# Mutating a minibinder against louse dynein light chain Tctex-type 1

The surface covered by this binder centred on an exposed β-strand of dynein light chain Tctex-type 1 from lice (Phthiraptera). A helix bearing polar and aliphatic side chains flanked the strand on one side, and a stretch containing small hydrophobic residues and a tryptophan lay on the other. The 84-residue minibinder paired its second strand with the target's, set its later strands against the helix, and laid its own first helix near the tryptophan.

Target sequence: MSKTGLDGEETIQSTTEQFQFVPDDVNVMVKESIEEVLREETWHPEKQEQWNNRIMESVLEKLNMIKKPFKYVVQCTTVQRSGCVVHVANACHWDANADGSVTVRWENSFLYVIVSVFGLFV

Starting binder sequence: MKITIDFKFLNGDFDDDDLEEIKELVDEIVRENAPPIKELAPDDLFQKSVAISDDDYIRYLNFHFSLDDDGDIKVVVVVRVKKQ

The predicted pose of the binder on its target:
Amino acid sequence: MSKTGLDGEETIQSTTEQFQFVPDDVNVMVKESIEEVLREETWHPEKQEQWNNRIMESVLEKLNMIKKPFKYVVQCTTVQRSGCVVHVANACHWDANADGSVTVRWENSFLYVIVSVFGLFV
Amino acid sequence: MKITIDFKFLNGDFDDDDLEEIKELVDEIVRENAPPIKELAPDDLFQKSVAISDDDYIRYLNFHFSLDDDGDIKVVVVVRVKKQ
Repeated sequence: MSKTGLDGEETIQSTTEQFQFVPDDVNVMVKESIEEVLREETWHPEKQEQWNNRIMESVLEKLNMIKKPFKYVVQCTTVQRSGCVVHVANACHWDANADGSVTVRWENSFLYVIVSVFGLFV
Repeated sequence: MKITIDFKFLNGDFDDDDLEEIKELVDEIVRENAPPIKELAPDDLFQKSVAISDDDYIRYLNFHFSLDDDGDIKVVVVVRVKKQ
């Protein structure tokens, strides 16, 4: 088990094809974006659209810092924690053709958030 | 069950191909989310949001699902475009 093989890859040109959809990195970006918007929020139904748009915008800003061979689709749903949970489908037509996807579930005492990111290599 | 979809375009110029793509996506999302919505209390508003990033711009679609007085589903889709 050798890390020296990774050192030998320095001759491989990494500047053009090294940006990949990395689920673990995207997961972190999404969690950070949700917390930027909702960390201490309680349920305010009049703010749902604003919250969703701010979360998605923050996610896309972080993704745009990576060189972009991808088209991104971000879905965001915010739901009140009321003891009754509505099942919400996150599927879209890009799901079948995505080159990578991540779904993040987040919650606080008052609300749930579900965010999905789909990357399509274009 | 009857579903009514109304669009509200806040900005942006869409050619016929763009509009068709948006309508196909909206139909898919509505169909996937309509069955669970019937379990909502009559006055609850369910919202789902989608952002589609392209090279030049981002399309934001905000879906507002509700039940009308007859128990049929009403969806308002707010569409906004942002340059990037």

All structures and outcomes here were computed, and none was measured in an experiment. Each mutant was built on the working design, meaning the best one up to that point. Residues belong to the binder unless identified as the target's.

## Q47→F and V50→P

Both mutations fell in strand 2, where Q47 hydrogen-bonded to target Q48 and V50 rested against target Q75. Against the working design, the pair was predicted to make a far poorer binder. The mutant could not be placed reliably on the target. Proline lacks an amide hydrogen and may have distorted the pairing strand, although the phenylalanine could have contributed.

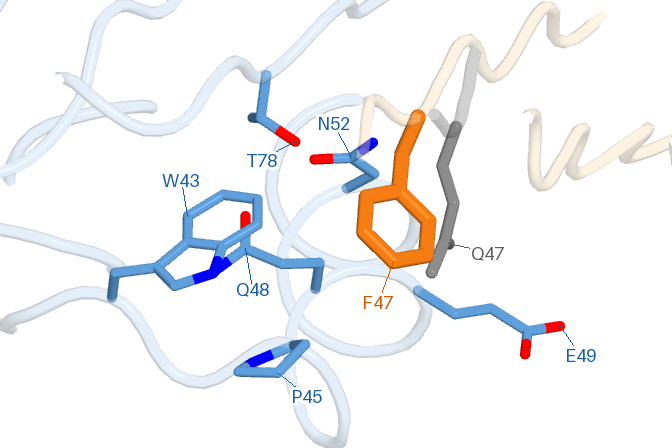
Q47→F, with the old side chain in gray, the new one in orange, and target residues including Q48, E49 and N52 in blue. In every panel, a dashed line is a polar contact in that particular model; some don't hold up in repeat predictions, and the text doesn't count them.

## L40→M and S53→M

L40, in a loop, had no consistent partner, while S53 in strand 2 touched target L60 and Y72 and paired with the latter's backbone. The two methionines were expected to leave affinity intact. M40 reached target V79, and M53 kept the serine's contacts. Backbone pairing does not require a particular side chain, which may explain the tolerance at 53.

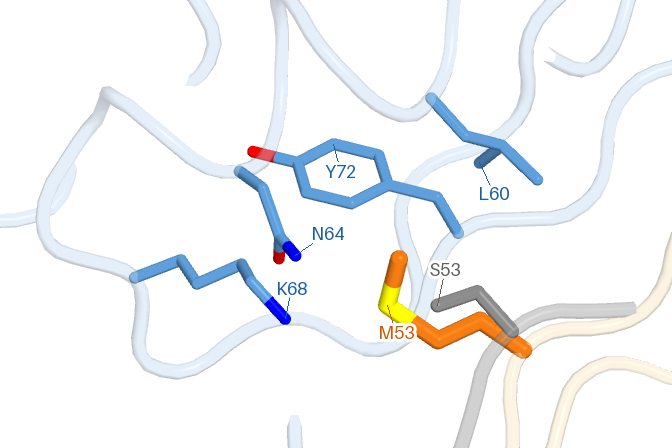
S53→M beside target L60, N64, K68 and Y72.

## A51→L and Y60→R

A51 in strand 2 and Y60 in strand 3 both leaned on target M56. The predicted effect of replacing them was neither stronger nor weaker binding. L51 extended to target E57 and L60, and R60 formed a salt bridge with target E57. However, D54 and K82 lost their salt bridges and Q84 its hydrogen bond, so gains and losses may have cancelled.

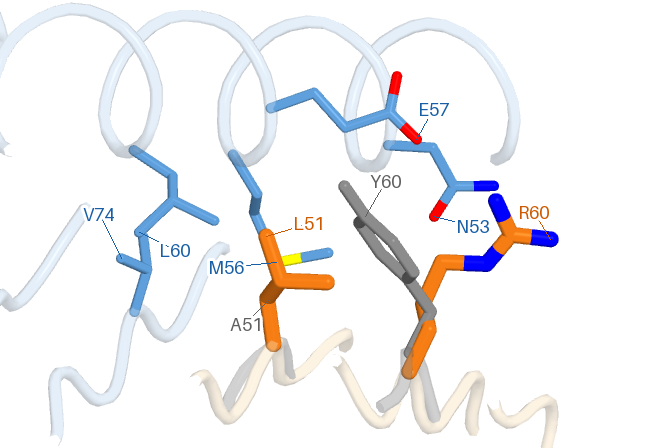
A51→L and Y60→R with target N53, M56, E57, L60 and V74.

## M1→P and K82→R

The terminal M1 made no lasting contact, and K82 in strand 4 formed a salt bridge with target E57. This mutant was predicted to bind about equally well. P1 stayed uninvolved, while R82 kept the bridge and added packing, as suits a change that preserves charge. H64 and Q84 lost their hydrogen bonds without evident net cost.

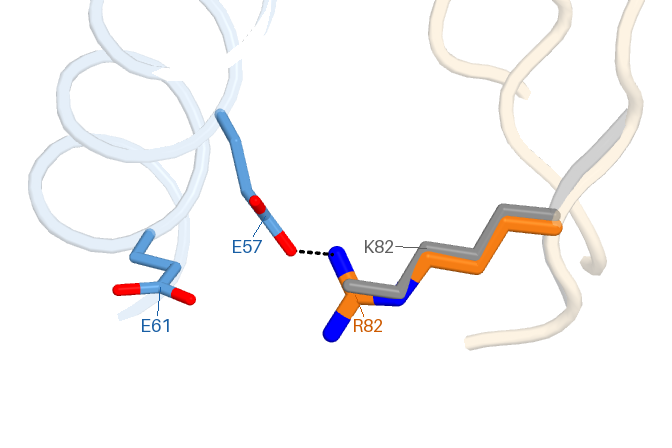
K82→R near target E57 and E61.

## D54→H and Q84→N

Both residues lay in loops, D54 forming a salt bridge with target K71 and Q84 a hydrogen bond with target N64. Introduced into the working design, the mutations produced no net change in computed binding. H54 only grazed the lysine, and N84 had no regular partner. L45 and Q47 gained backbone hydrogen bonds, so the lost interactions were perhaps either minor or compensated.

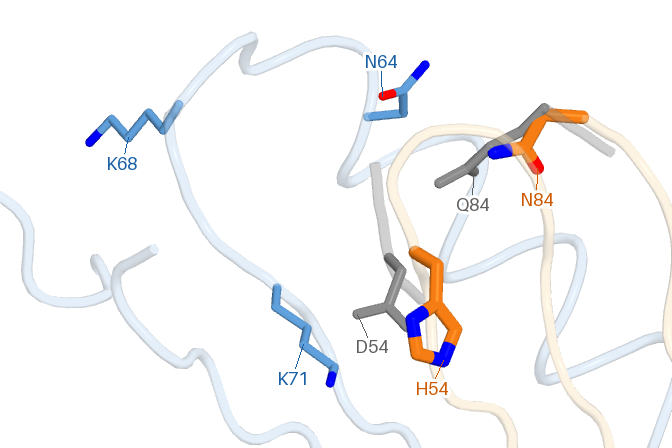
D54→H and Q84→N with target N64, K68 and K71.

## F46→L and S53→Y

At opposite ends of strand 2, F46 lay against target T77 and V88, and S53 against target L60 and Y72. With these mutations, the modelled interface became neither stronger nor weaker. L46 touched target T77 and V79, and Y53 added a hydrogen bond to target N64 as Q84 lost its own. Leucine apparently supplied enough hydrophobic surface, while the tyrosine may simply have traded one bond for another.

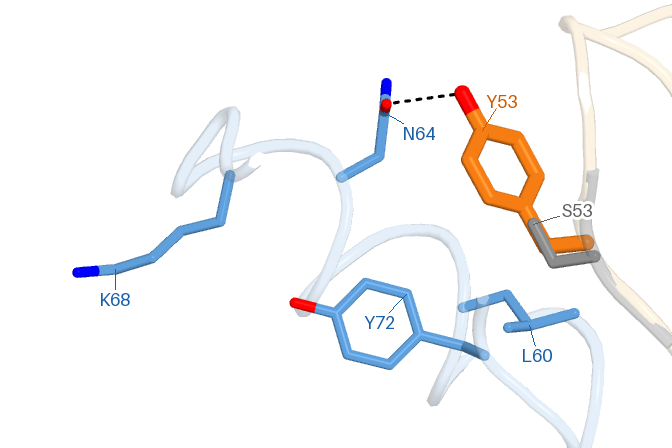
S53→Y among target L60, N64, K68 and Y72.

## V50→L and D54→M

V50 contacted target Q75, and D54 paired with the charge of target K71. Compared with the working design, this mutant was predicted to be an essentially unchanged binder. L50 also reached target V73, whereas M54 found no stable contact. Extra packing may have offset the missing salt bridge, or neither mattered much.

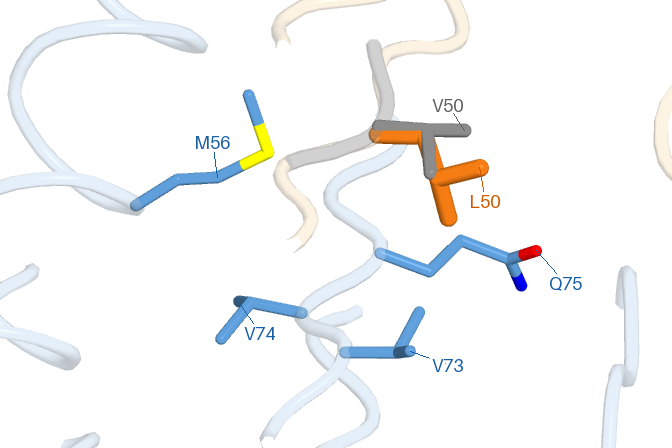
V50→L with target M56, V73, V74 and Q75.

## Q47→F and K48→G

In strand 2, Q47 hydrogen-bonded to target Q48, and K48 to target Q75 and the backbone of target A89. The mutations were expected to lower affinity. F47 and G48 only brushed the target, and neighbouring F46 and V50 lost packing. Removing the polar contacts and putting a flexible glycine in the strand plausibly loosened it, though the two effects could not be separated.

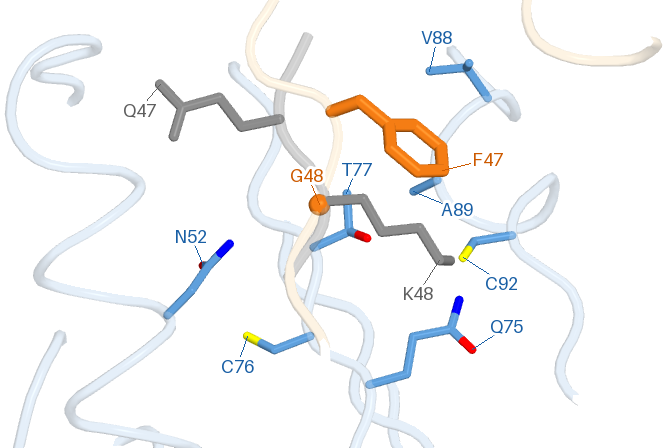
Q47→F and K48→G near target N52, Q75, T77 and A89.

## D44→M and V50→I

The working design was still the starting sequence, with loop residue D44 lacking a regular partner and V50 against target Q75. The predicted effect of this pair was stronger binding, and the mutant became the working design.

M44 settled against target V85, and I50 touched both Q75 and W94 of the target. In helix 1, E28 and E32 also packed against that tryptophan, E28 adding a hydrogen bond, while H64 lost its bond to target E49. Isoleucine keeps valine's strand-favoring β-branch and adds a carbon, so it may have helped strand and helix enclose the indole ring. The leucine tried earlier had not reached it.

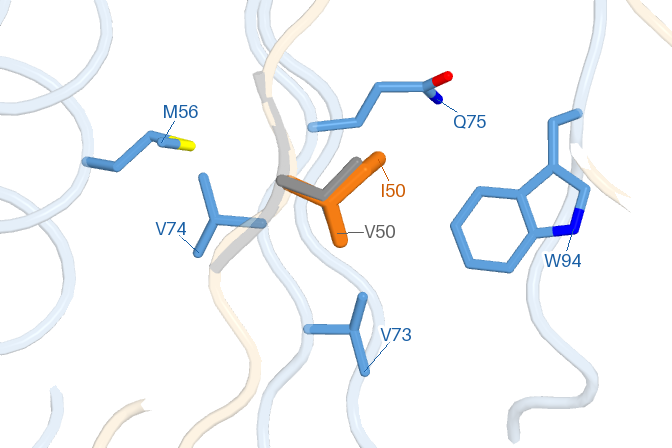
V50→I with target V73, Q75 and W94.

## I37→V and Q47→N

In the new working design, I37 in helix 1 touched target C92, and Q47 still bonded to target Q48. The mutant with both side chains shortened bound worse, according to the prediction. N47 kept its partner and gained backbone hydrogen bonds, but V37 lost contact, and E28 and I29 came away from target W94. A shift of helix 1 toward target H93 seemed the likeliest cause.

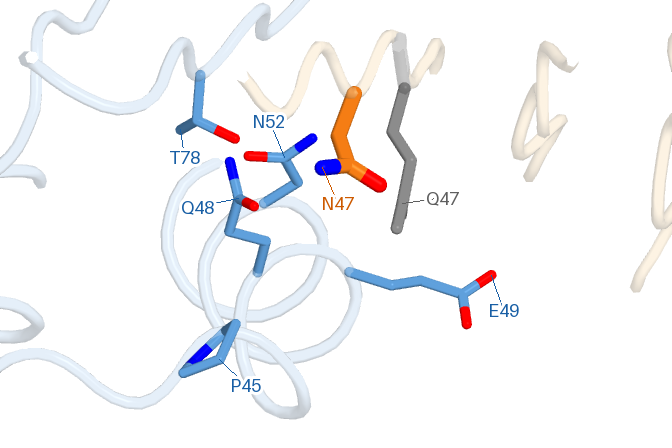
Q47→N beside target Q48, N52 and T78.

## M44→V and K82→R

M44 lay against target V85, and K82 bridged to target E57. Placed in the working design, these mutations gave no net change in predicted binding. R82 again preserved the bridge, while V44 lost the methionine's contact. That contact thus looked dispensable, hinting that I50 mattered more in the earlier gain, though it was never tested alone.

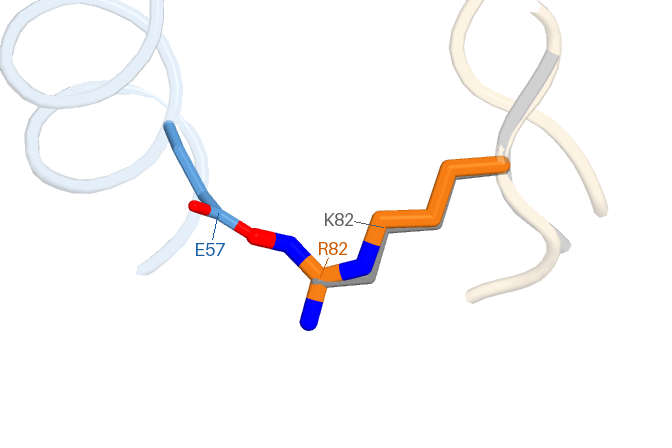
K82→R opposite target E57.

## A41→P and L45→P

Neither residue, both in the loop before strand 2, held a consistent contact. With the two prolines, the interface was predicted to become stronger, and this mutant became the working design. P41 just grazed target C84, P45 remained free of the target, and H64 regained its hydrogen bond to target E49. These contacts hardly explain the gain. Proline restricts the backbone, so the loop may have been steadied in a suitable shape.

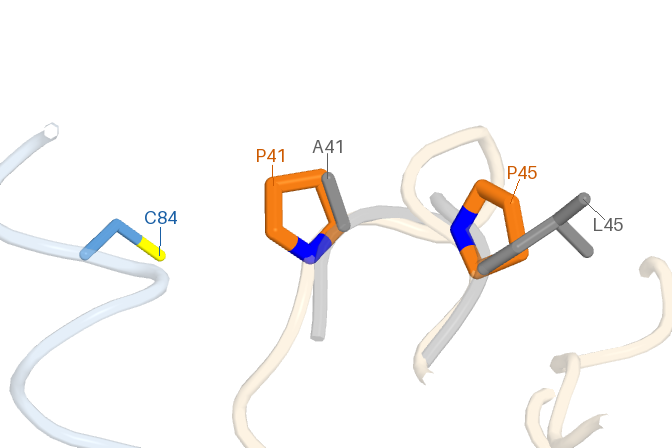
A41→P and L45→P with target C84.

## F46→H and Q47→V

F46 now nestled among target T77, V79, V88, A89 and C92, and Q47 retained its bond to target Q48. Relative to the working design, the pair was predicted to give a poorer binder. H46 made only glancing contacts, V47 bonded to target Q48 through its backbone, and helix 1 lost several interactions. Histidine was probably too polar for a site that had earlier accepted leucine, although losing the glutamine amide may also have counted.

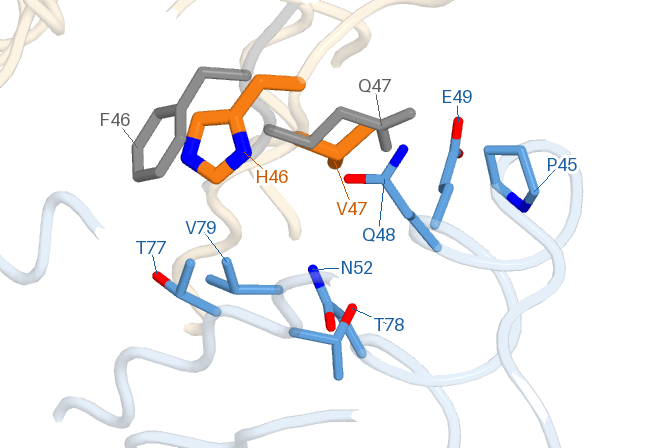
F46→H and Q47→V with target Q48, E49, T77 and V79.

## L40→I and I52→V

L40 by now rested on target V85 and V88, and I52 in strand 2 on target V73. These mutations were expected to reduce affinity. I40 kept only target V88, while V52 still touched target V73. Altered branching at one site and a missing carbon at the other could each have thinned the hydrophobic packing.

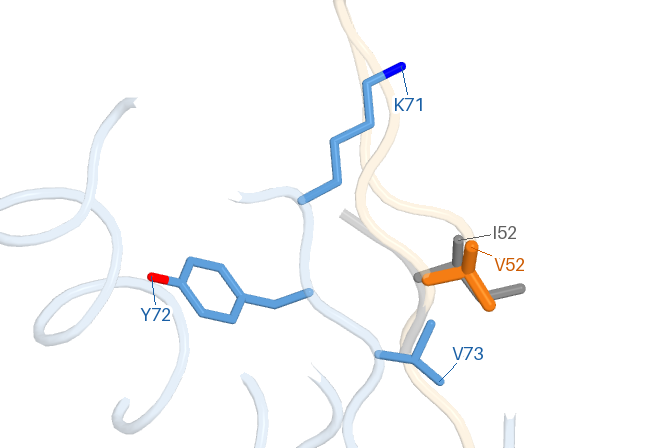
I52→V beside target K71, Y72 and V73.

## I52→Q and D54→W

I52 covered target V73, close to the salt bridge between D54 and target K71. The mutant was predicted to bind much more weakly. No trustworthy bound arrangement emerged, leaving no contacts to interpret. Position 54 had tolerated histidine and methionine, which cast suspicion on a polar glutamine facing valine, but tryptophan's bulk could not be excluded.

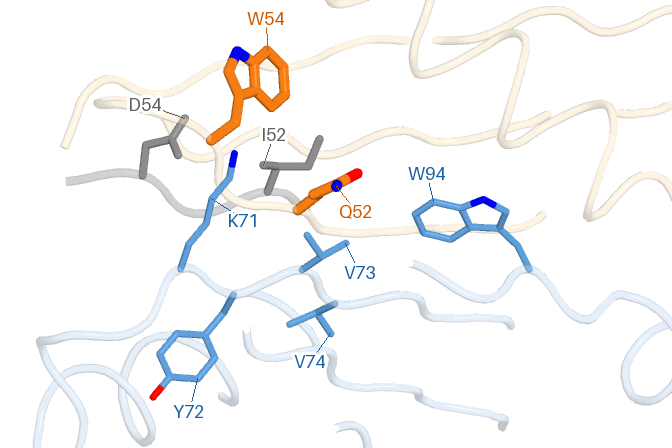
I52→Q and D54→W laid onto the working design's pose, near target K71, V73 and W94.

## L25→E and E28→F

Both helix 1 residues pressed against target W94, and E28 also hydrogen-bonded to it. The mutant was predicted to bind worse. Neither E25 nor F28 maintained contact with the target. A carboxylate is a poor substitute for leucine's nonpolar surface, and phenylalanine cannot make the glutamate's hydrogen bond, so either change might have loosened this part of the helix.

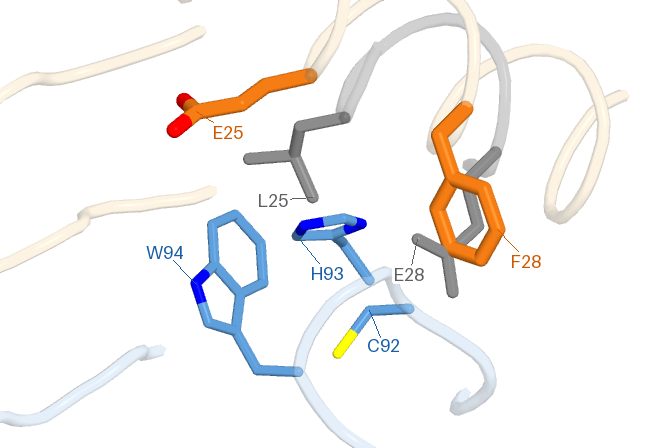
L25→E and E28→F near target C92, H93 and W94.

## K48→L and V78→E

K48 hydrogen-bonded to target Q75, T77 and the backbone of target C92, while V78 in strand 4 lay at the fringe of target E49. Introduced into the working design, the pair produced a loss in predicted binding. L48 kept only packing against target Q75, helix 1 lost contacts with target C92 and W94, and E78 sat close to target E49. Lost hydrogen bonds and repulsion between carboxylates were both plausible causes.

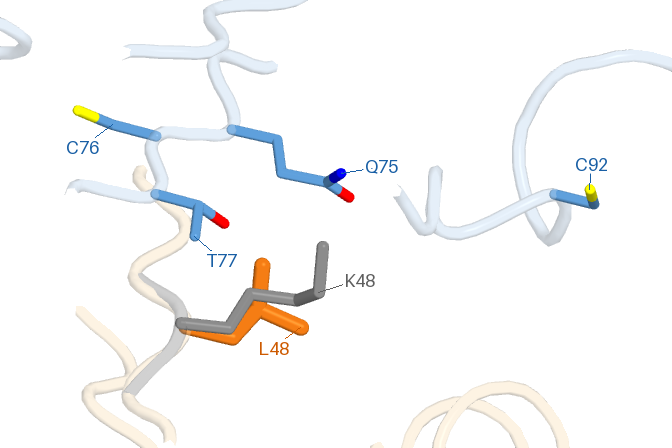
K48→L with target Q75, C76, T77 and C92.

## The design carrying A41→P, D44→M, L45→P and V50→I

The best design overall carried these four mutations. It had a confidently modelled interface and was predicted to bind better than the starting binder.

Final binder sequence: MKITIDFKFLNGDFDDDDLEEIKELVDEIVRENAPPIKELPPDMPFQKSIAISDDDYIRYLNFHFSLDDDGDIKVVVVVRVKKQ

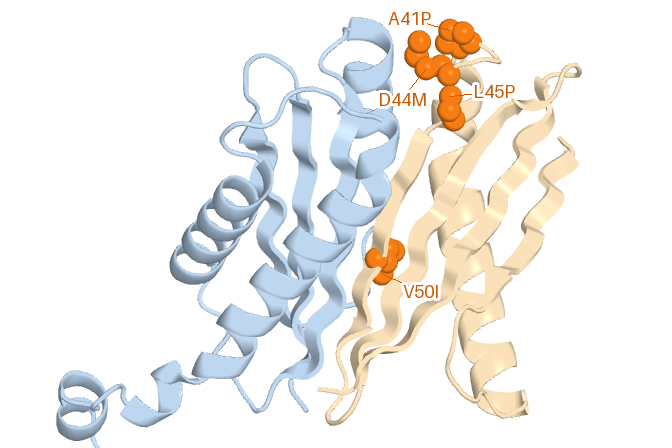
The whole final complex, with the target in pale blue, the binder in pale orange, and side chains that differ from the start as orange spheres.

## What this target wants from a binder

The predictions favored an intact strand 2, with S49, A51 and S53 pairing along the backbone of target C76, V74 and Y72. Its preferred side chains were hydrophobic at 46, isoleucine at 50 and 52, and polar at 47 and 48, where glutamine and lysine supplied hydrogen bonds. Target W94 was best enclosed by I50 together with L25, E28, I29 and E32, while I37 and L40 covered the neighbouring hydrophobic patch. Prolines at 41 and 45 were favored as a pair, despite making almost no contact.

Positions 53, 54, 82 and 84, and the 51 and 60 pair, accepted some substitutions without predicted benefit. Since every mutant carried two changes, the warnings remain inferences. The predictions argued against proline or glycine within the pairing strand, polar residues at 46 or 52, trimming or reshaping the aliphatic side chains at 37, 40 and 52, removing the partners of target W94 or the hydrogen bonds of K48, and placing a negative charge beside target E49.